Designing a minibinder for a liver-like fatty acid-binding protein

The target is the liver-like fatty acid-binding protein from Enteropneusta.

Target sequence: MAGCDTADLVGKWELVRHENSEALFAAIGVPEELRQKMAAIKNTMDIQEQDGDWVITETTFPGQPDRVQKFRLGQEEELPTLFGKRKCIVTLEGGKLMNRSANPEEPIEFVGCREVINGELVVKAILPKKDVVGTAYYAKIG

Starting binder: MSKAEKLYEKYKKLISEALEEAGDDEELIDAIVSNVLDYASFELEEVKEEEPDFDVDDILEKLRKQ

Predicted structure:
């Protein structure tokens, strides 16, 4: 299946637009005053994979440590997420990198999705129990 | 009231509101509070350029322990 391998995801990406991010932040309890400010942060995402070891590095606030996720597909990992540190299982499904909470009884059940569509990295954060999806679009910069 | 004191009161209120909305999910609470404090740190450092007579880390610690 053309265009569905890990090579499409690997690279350095810069946020260029987003949809529904404020509703996502509201759903998890972010104070109203901060929602637009957090949504306006222009972050980068560096996705690397070597021999089955994935590393995703996201910038956060200026001067603050990056958020780093390290995992192997199909293995339960404790990863830093937008919703705090969570036990997750990451899989590759039809070219989509899917991140799911490993414990569905947690107060926040989430699904993360990363895929490349028309040369853009599309990242979704999905809260099924709250019927909210936040979407961020990234352009490749290296 | 100084700009630093105004920011302290602002973020004290914002953290209090976030704690009420996060319920008892400790990992979510920690994530939200950490993000709020990161933004507070950014604003306090800007204020320090005009009003240098306060300790940013001291204010952040007070906010974290509320």
């Amino acid at each position: 299946m053309a265009g569905c391998d890990t090579a499409d995801l690997v690279g350095k990406w810069e946020l260029v637009r987003h949809e529904n991010s404020e509703a996502l932040f509201a759903a998890i309890g972010v104070p109203e005053e901060l929602r637009q400010k957090m949504a306006a942060i222009k972050n980068t995402m560096d996705i690397q994979e070597q021999d089955g070891d994935w590393v995703i590095t996201e910038t956060t606030f200026p001067g603050q440590p990056d958020r780093v996720q390290k995992f192997r597909l199909g293995q339960e990992e404790e990863l830093p997420t937008l919703f705090g540190k969570r036990k997750c299982i990451v899989t590759l499904e039809g070219g989509k990198l899917m991140n799911r909470s490993a414990n569905p009884e947690e107060p926040i059940e989430f699904v993360g999705c990363r895929e490349v569509i028309n040369g853009e990295l599309v990242v979704k954060a999905i809260l099924p129990k709250k019927d909210v999806v936040g979407t961020a679009y990234y352009a490749k910069i290296g | 009231m100084s700009k630093a004191e105004k920011l302290y009161e602002k973020y004290k209120k914002l953290i209090s509101e976030a704690l009420e909305e996060a319920g008892d999910d400790e990992e979510l609470i920690d994530a939200i509070v950490s993000n709020v404090l990161d933004y507070a740190s950014f604003e306090l450092e800007e204020v320090k350029e005009e009003e240098p007579d306060f300790d940013v880390d001291d204010i952040l610690e007070k906010l974290r322990k509320q």

All structures and outcomes here are computed predictions, untested by experiment.

Is the E27S, V36I, S41K variant a gain or a loss for binding? A predicted gain, so it becomes the parent, the design that subsequent changes build on and are compared with. Binder E27 only grazes target residues F83 to R86, whereas S27 hydrogen-bonds to the target's K85 backbone. Positions 36 and 41 keep their partners. The new bond may help, but no change is tested alone.

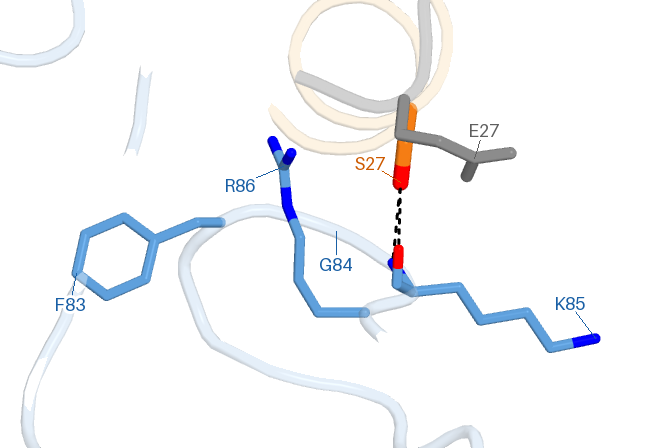
E27S near target F83, G84, K85 and R86, with the old side chain gray, the new one orange and target residues blue. Throughout, dashed lines are the polar contacts of just the one model drawn; only those that persist from model to model count as bonds in the text.

Are D38E and F42L favourable changes? They are predicted to be neutral, and the parent stays. The longer acid still lies against target F61 and Q64, and leucine meets F61 as phenylalanine does, suggesting that this contact needs no aromatic ring.

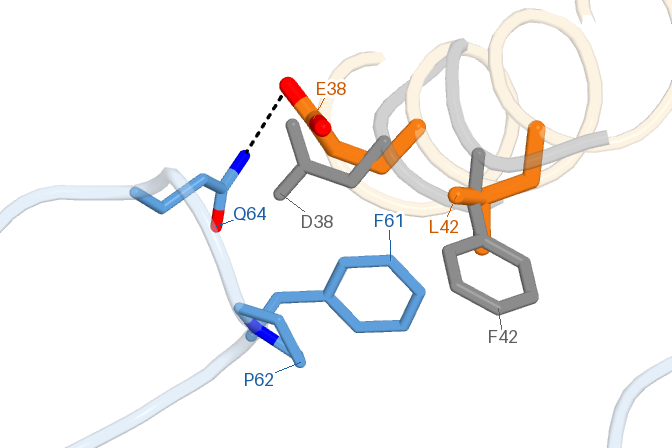
D38E and F42L near target F61, P62 and Q64.

Should we worry that I32A and F42Y might harm binding? No, they are expected to enhance it, and both are kept. Binder A32 retains target G29 and adds a backbone-to-backbone hydrogen bond with target I28, perhaps because a small side chain lets the helix approach. Binder Y42 reaches target P62 as well as F61, while the binder's S27 switches its hydrogen bond to target E109.

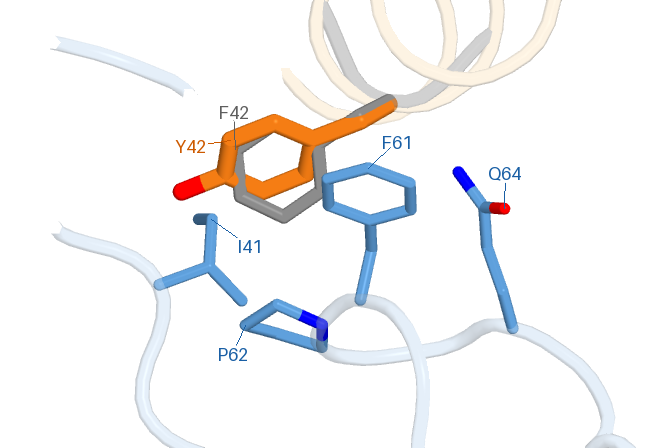
F42Y near target I41, F61, P62 and Q64, with the old binder laid onto the new pose.

Does binding gain or lose with K13R, D38Q and E45T? It is predicted to gain, making this the parent. Binder R13 forms a salt bridge with target E33, where lysine has no steady partner. Binder Q38 stays on target F61 and position 45 remains unengaged, so the bridge is the likeliest explanation.

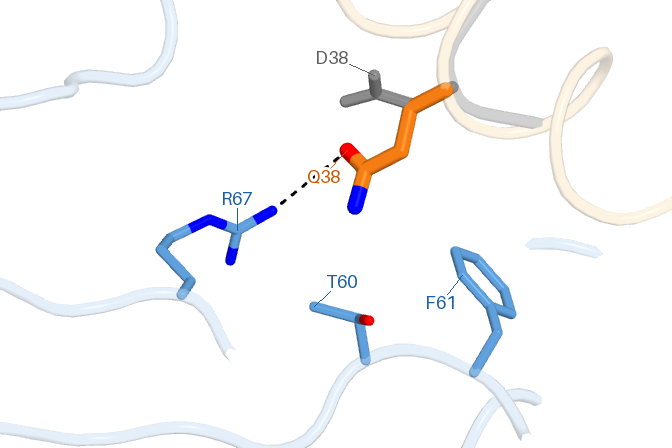
D38Q near target T60, F61 and R67.

Would K10L, A31I and A32S favour binding? The modelled effect is neutral, so none is kept. Leucine removes a positive charge near target K37 and isoleucine adds contact with target I108, but the hydrogen bonds to target I28 and E109 disappear. Gains and losses may cancel.

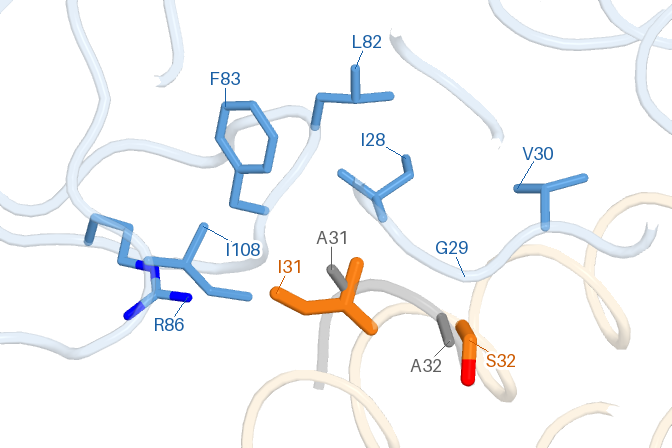
A31I and A32S near target I28, G29, F83 and I108.

Are N35I and Y42A cause for concern? Yes, binding is predicted to worsen, and the parent stands. Binder I35 adds contact with target I28, but the backbone bond to that residue goes, and binder A42 falls short of target P62. Removing the ring plausibly leaves this hydrophobic patch poorly covered.

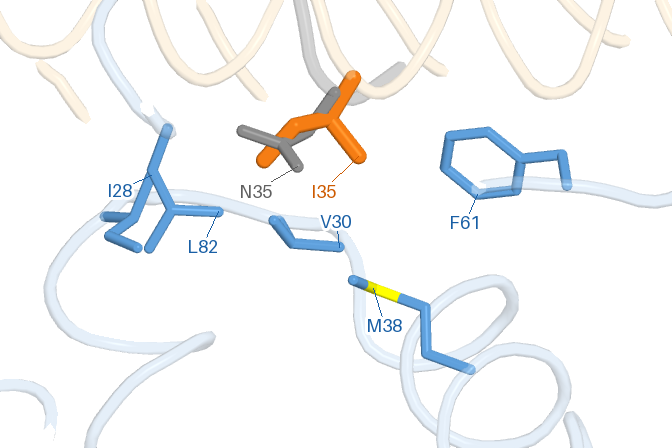
N35I near target I28, V30, M38 and L82.

Is L28S with D30Y a gain or a loss? A computed loss, so both are dropped. Binder Y30 settles against target F83 and G84, while position 28 trades packing on target I28 for a hydrogen bond to target K130. A polar bond, which competes with water, may not repay the lost hydrophobic contact.

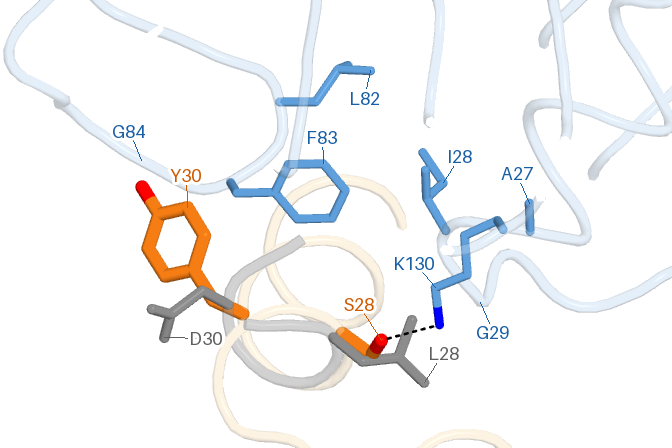
L28S and D30Y near target I28, F83, G84 and K130.

Is the A32S, Y39W, K41R variant favourable? No, it is predicted to be unfavourable and is set aside. Tryptophan adds target I41 and arginine keeps target Q64, but the backbone bond to target I28 is lost. Binder I36 and Y42 also leave target L34 and F61, respectively, so the larger ring may displace its neighbours.

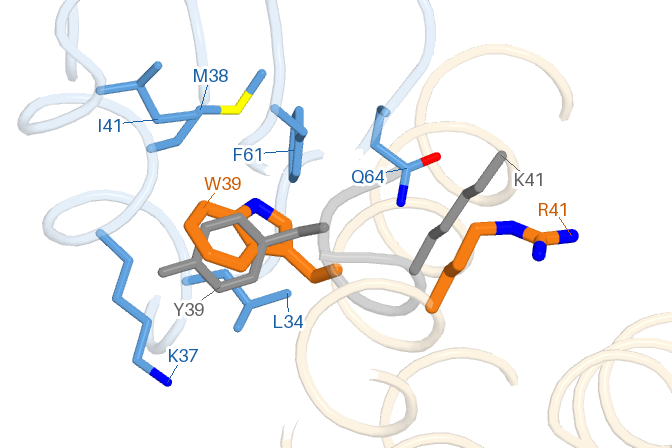
Y39W and K41R near target L34, K37, M38, I41, F61 and Q64.

Could A31F and Y42S hurt binding? Yes, predicted binding is far worse, and the parent stays. In the parent, A31 touches target I28 and F83, and Y42 covers target F61 and P62. The variant cannot be placed reliably, so crowding at 31 and lost packing at 42 are only guesses.

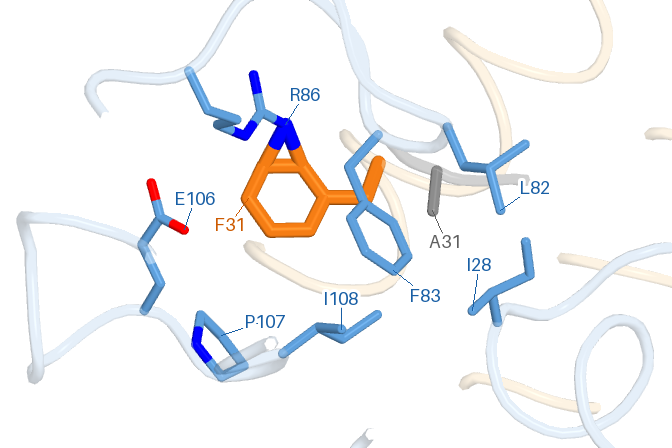
A31F near target I28, L82, F83 and I108.

Do A18R and I36L bring a gain or a loss? A large predicted loss, and neither is kept. Arginine hydrogen-bonds to the target backbone at I28 and G29, yet the bonds from binder S27 and A32 vanish. Leucine holds target P31 but loses target L34. Either change may shift how the binder sits.

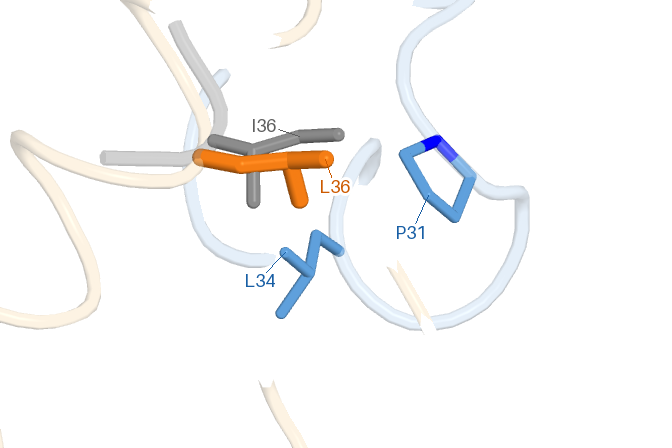
I36L near target P31 and L34.

Are R13Y, D30V and Y39F favourable together? No, they are modelled as strongly unfavourable and are discarded. Binder Y13 gives up the salt bridge to target E33, V30 merely brushes the target, and F39 keeps tyrosine's partners. The lost bridge may matter, but another forms between binder E43 and target K37, so the contacts do not fully explain the drop.

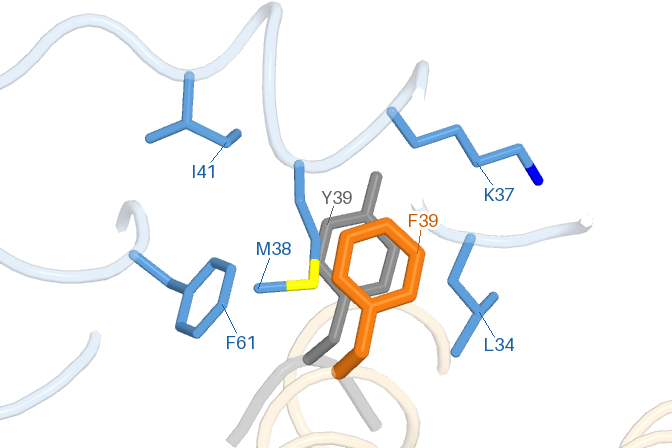
Y39F near target L34, K37, M38 and F61.

Should we fear for binding with S27W and Y39M? No, it is predicted to improve, and this variant becomes the parent. Tryptophan replaces a hydrogen bond to target E109 with packing against target F83 and E109. Flexible methionine keeps target L34, K37, M38 and F61. Binder N35 gains a hydrogen bond to the target's L82 backbone, and binder E43 pairs with target K37. Either change could be improving the fit.

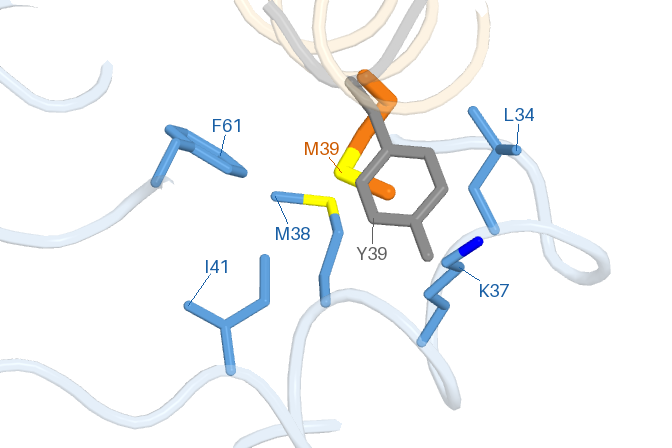
Y39M near target L34, K37, M38 and F61.

Is the A18G, A32E, M39F variant a gain or a loss? A large computed loss, leaving the parent in place. No trustworthy pose emerges to explain it. Glycine may loosen the first helix, glutamate may fit badly against target I28 and G29, and a rigid ring may adapt less well than methionine.

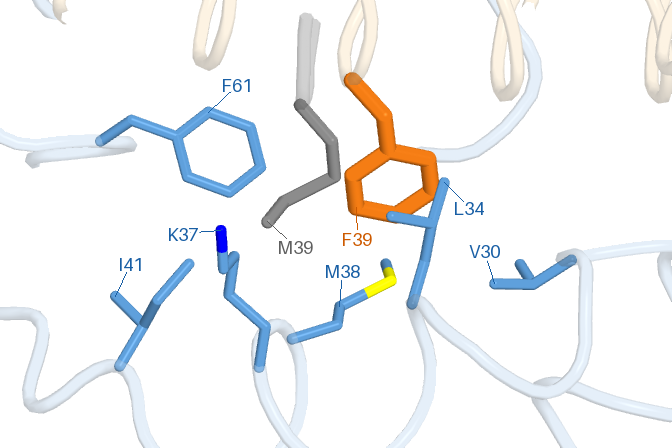
M39F near target L34, K37, M38 and F61.

Do W27D and N35I favour binding? No, they are predicted to weaken it greatly, and both are dropped. Aspartate gains a salt bridge to target R86 and a bond to the target's I108 backbone, but abandons target F83. Isoleucine cannot make asparagine's bond to target L82, and the backbone bond to target I28 also goes. The new contacts apparently cannot compensate.

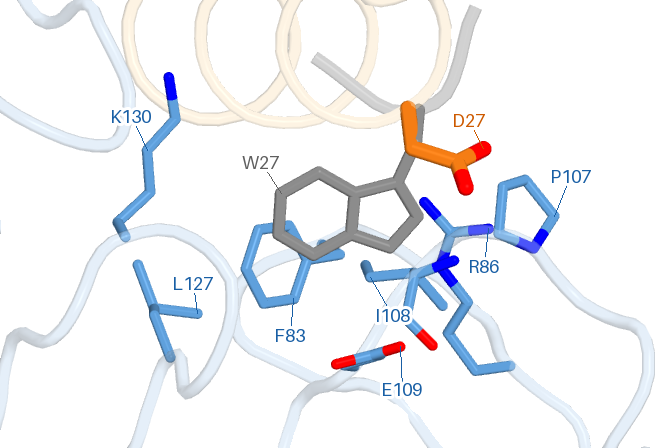
W27D near target F83, R86, P107, I108 and E109.

Is there reason to worry about D30N and A31I? No, predicted binding is about the same, and the parent is retained. Isoleucine adds packing on target I28, perhaps offsetting the lost salt bridge to target R86 and the lost hydrogen bonds to target I28 and L82. None of those bonds appears indispensable.

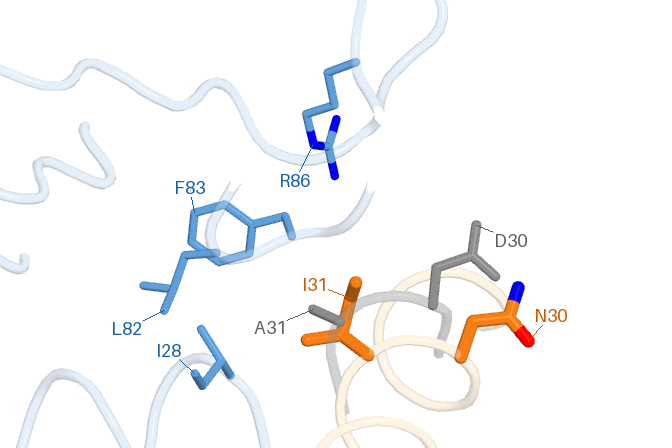
A31I and D30N near target I28, L82, F83 and R86.

Will binding gain or lose from L28W, M39I and E46R? It is expected to lose heavily, so the parent stands. Tryptophan adds target A27 and K130, but binder positions 39, 42 and 46 all lose target K37. Reversing the charge at 46 removes a salt bridge to that lysine, which plausibly contributes.

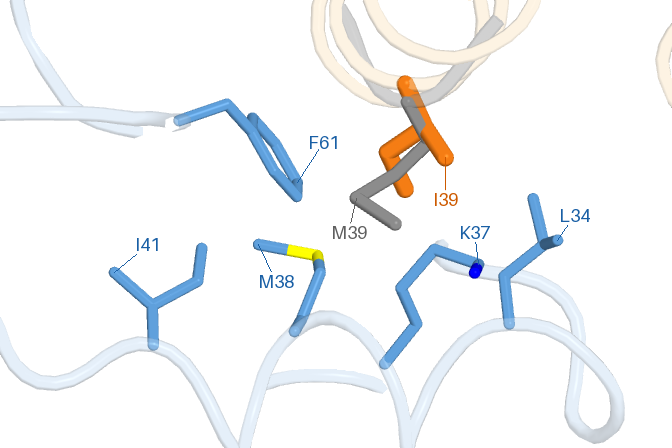
M39I near target L34, K37, M38 and F61.

Is W27E with I36V favourable? No, the prediction is strongly unfavourable, and neither is kept. Valine touches target L34 as well as P31. Glutamate pairs with target R86, but leaves target F83 and sits near the target's acidic E106. As with aspartate, a salt bridge here seems a poor substitute for aromatic packing.

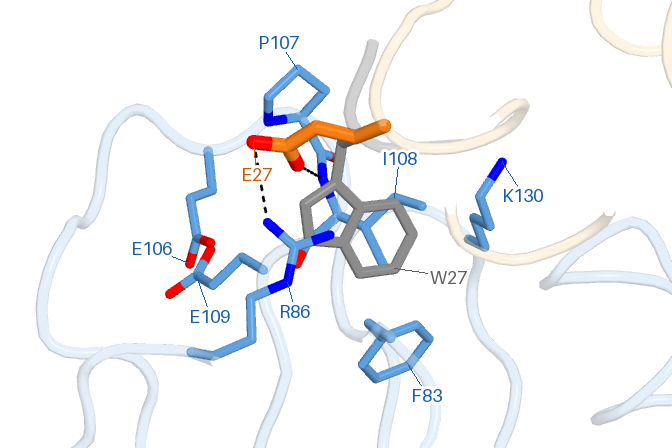
W27E near target F83, R86, E106 and P107.

Might L14R, A32S and I36L damage binding? Yes, it is predicted to fall sharply, and the parent stays. The pose is too uncertain to read contacts from. The parent's L14 rests on target P31, E33 and L34, so placing a charge on that partly hydrophobic patch is one possible cause.

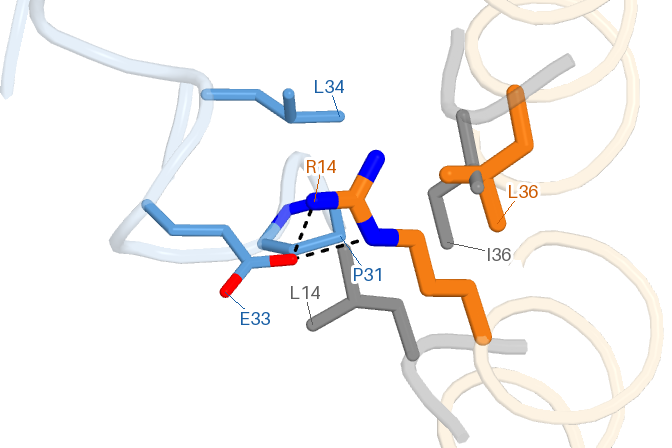
L14R and I36L near target P31, E33 and L34.

The best design is the S27W, Y39M variant, predicted to bind far better than the start. Overall it carries K13R, E27W, I32A, V36I, D38Q, Y39M, S41K, F42Y and E45T.

Final sequence: MSKAEKLYEKYKRLISEALEEAGDDEWLIDAAVSNILQMAKYELTEVKEEEPDFDVDDILEKLRKQ

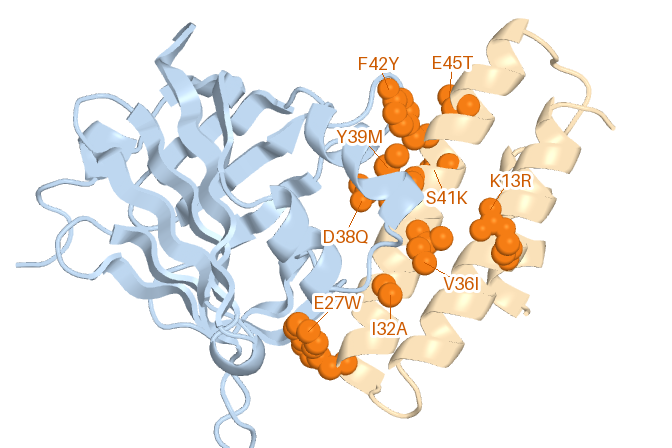
The final complex, with the target pale blue, the binder pale orange and side chains that differ from the start as orange spheres.

The predictions favour a binder whose second helix carries most of the interface: tryptophan at 27 against target F83, leucine at 28 and a small alanine at 32 by the target's I28 and G29, and isoleucine at 36 on target P31. Further along, they favour asparagine at 35 by the target's L82 backbone, flexible methionine at 39 among target L34, K37, M38 and F61, and tyrosine at 42 over target F61 and P62. The first helix supplies a hydrophobic L14 and an R13 that pairs with target E33, while acids at 43 and 46 complement target K37.

Because changes come in groups, the cautions are inferences. Binder positions 30 and 38 tolerate conservative swaps, and 31 accepts isoleucine. The predictions argue against acids at 27, charges at 14 or 32, isoleucine at 35, leucine at 36, phenylalanine, tryptophan or isoleucine at 39, small residues at 42 and a positive charge at 46.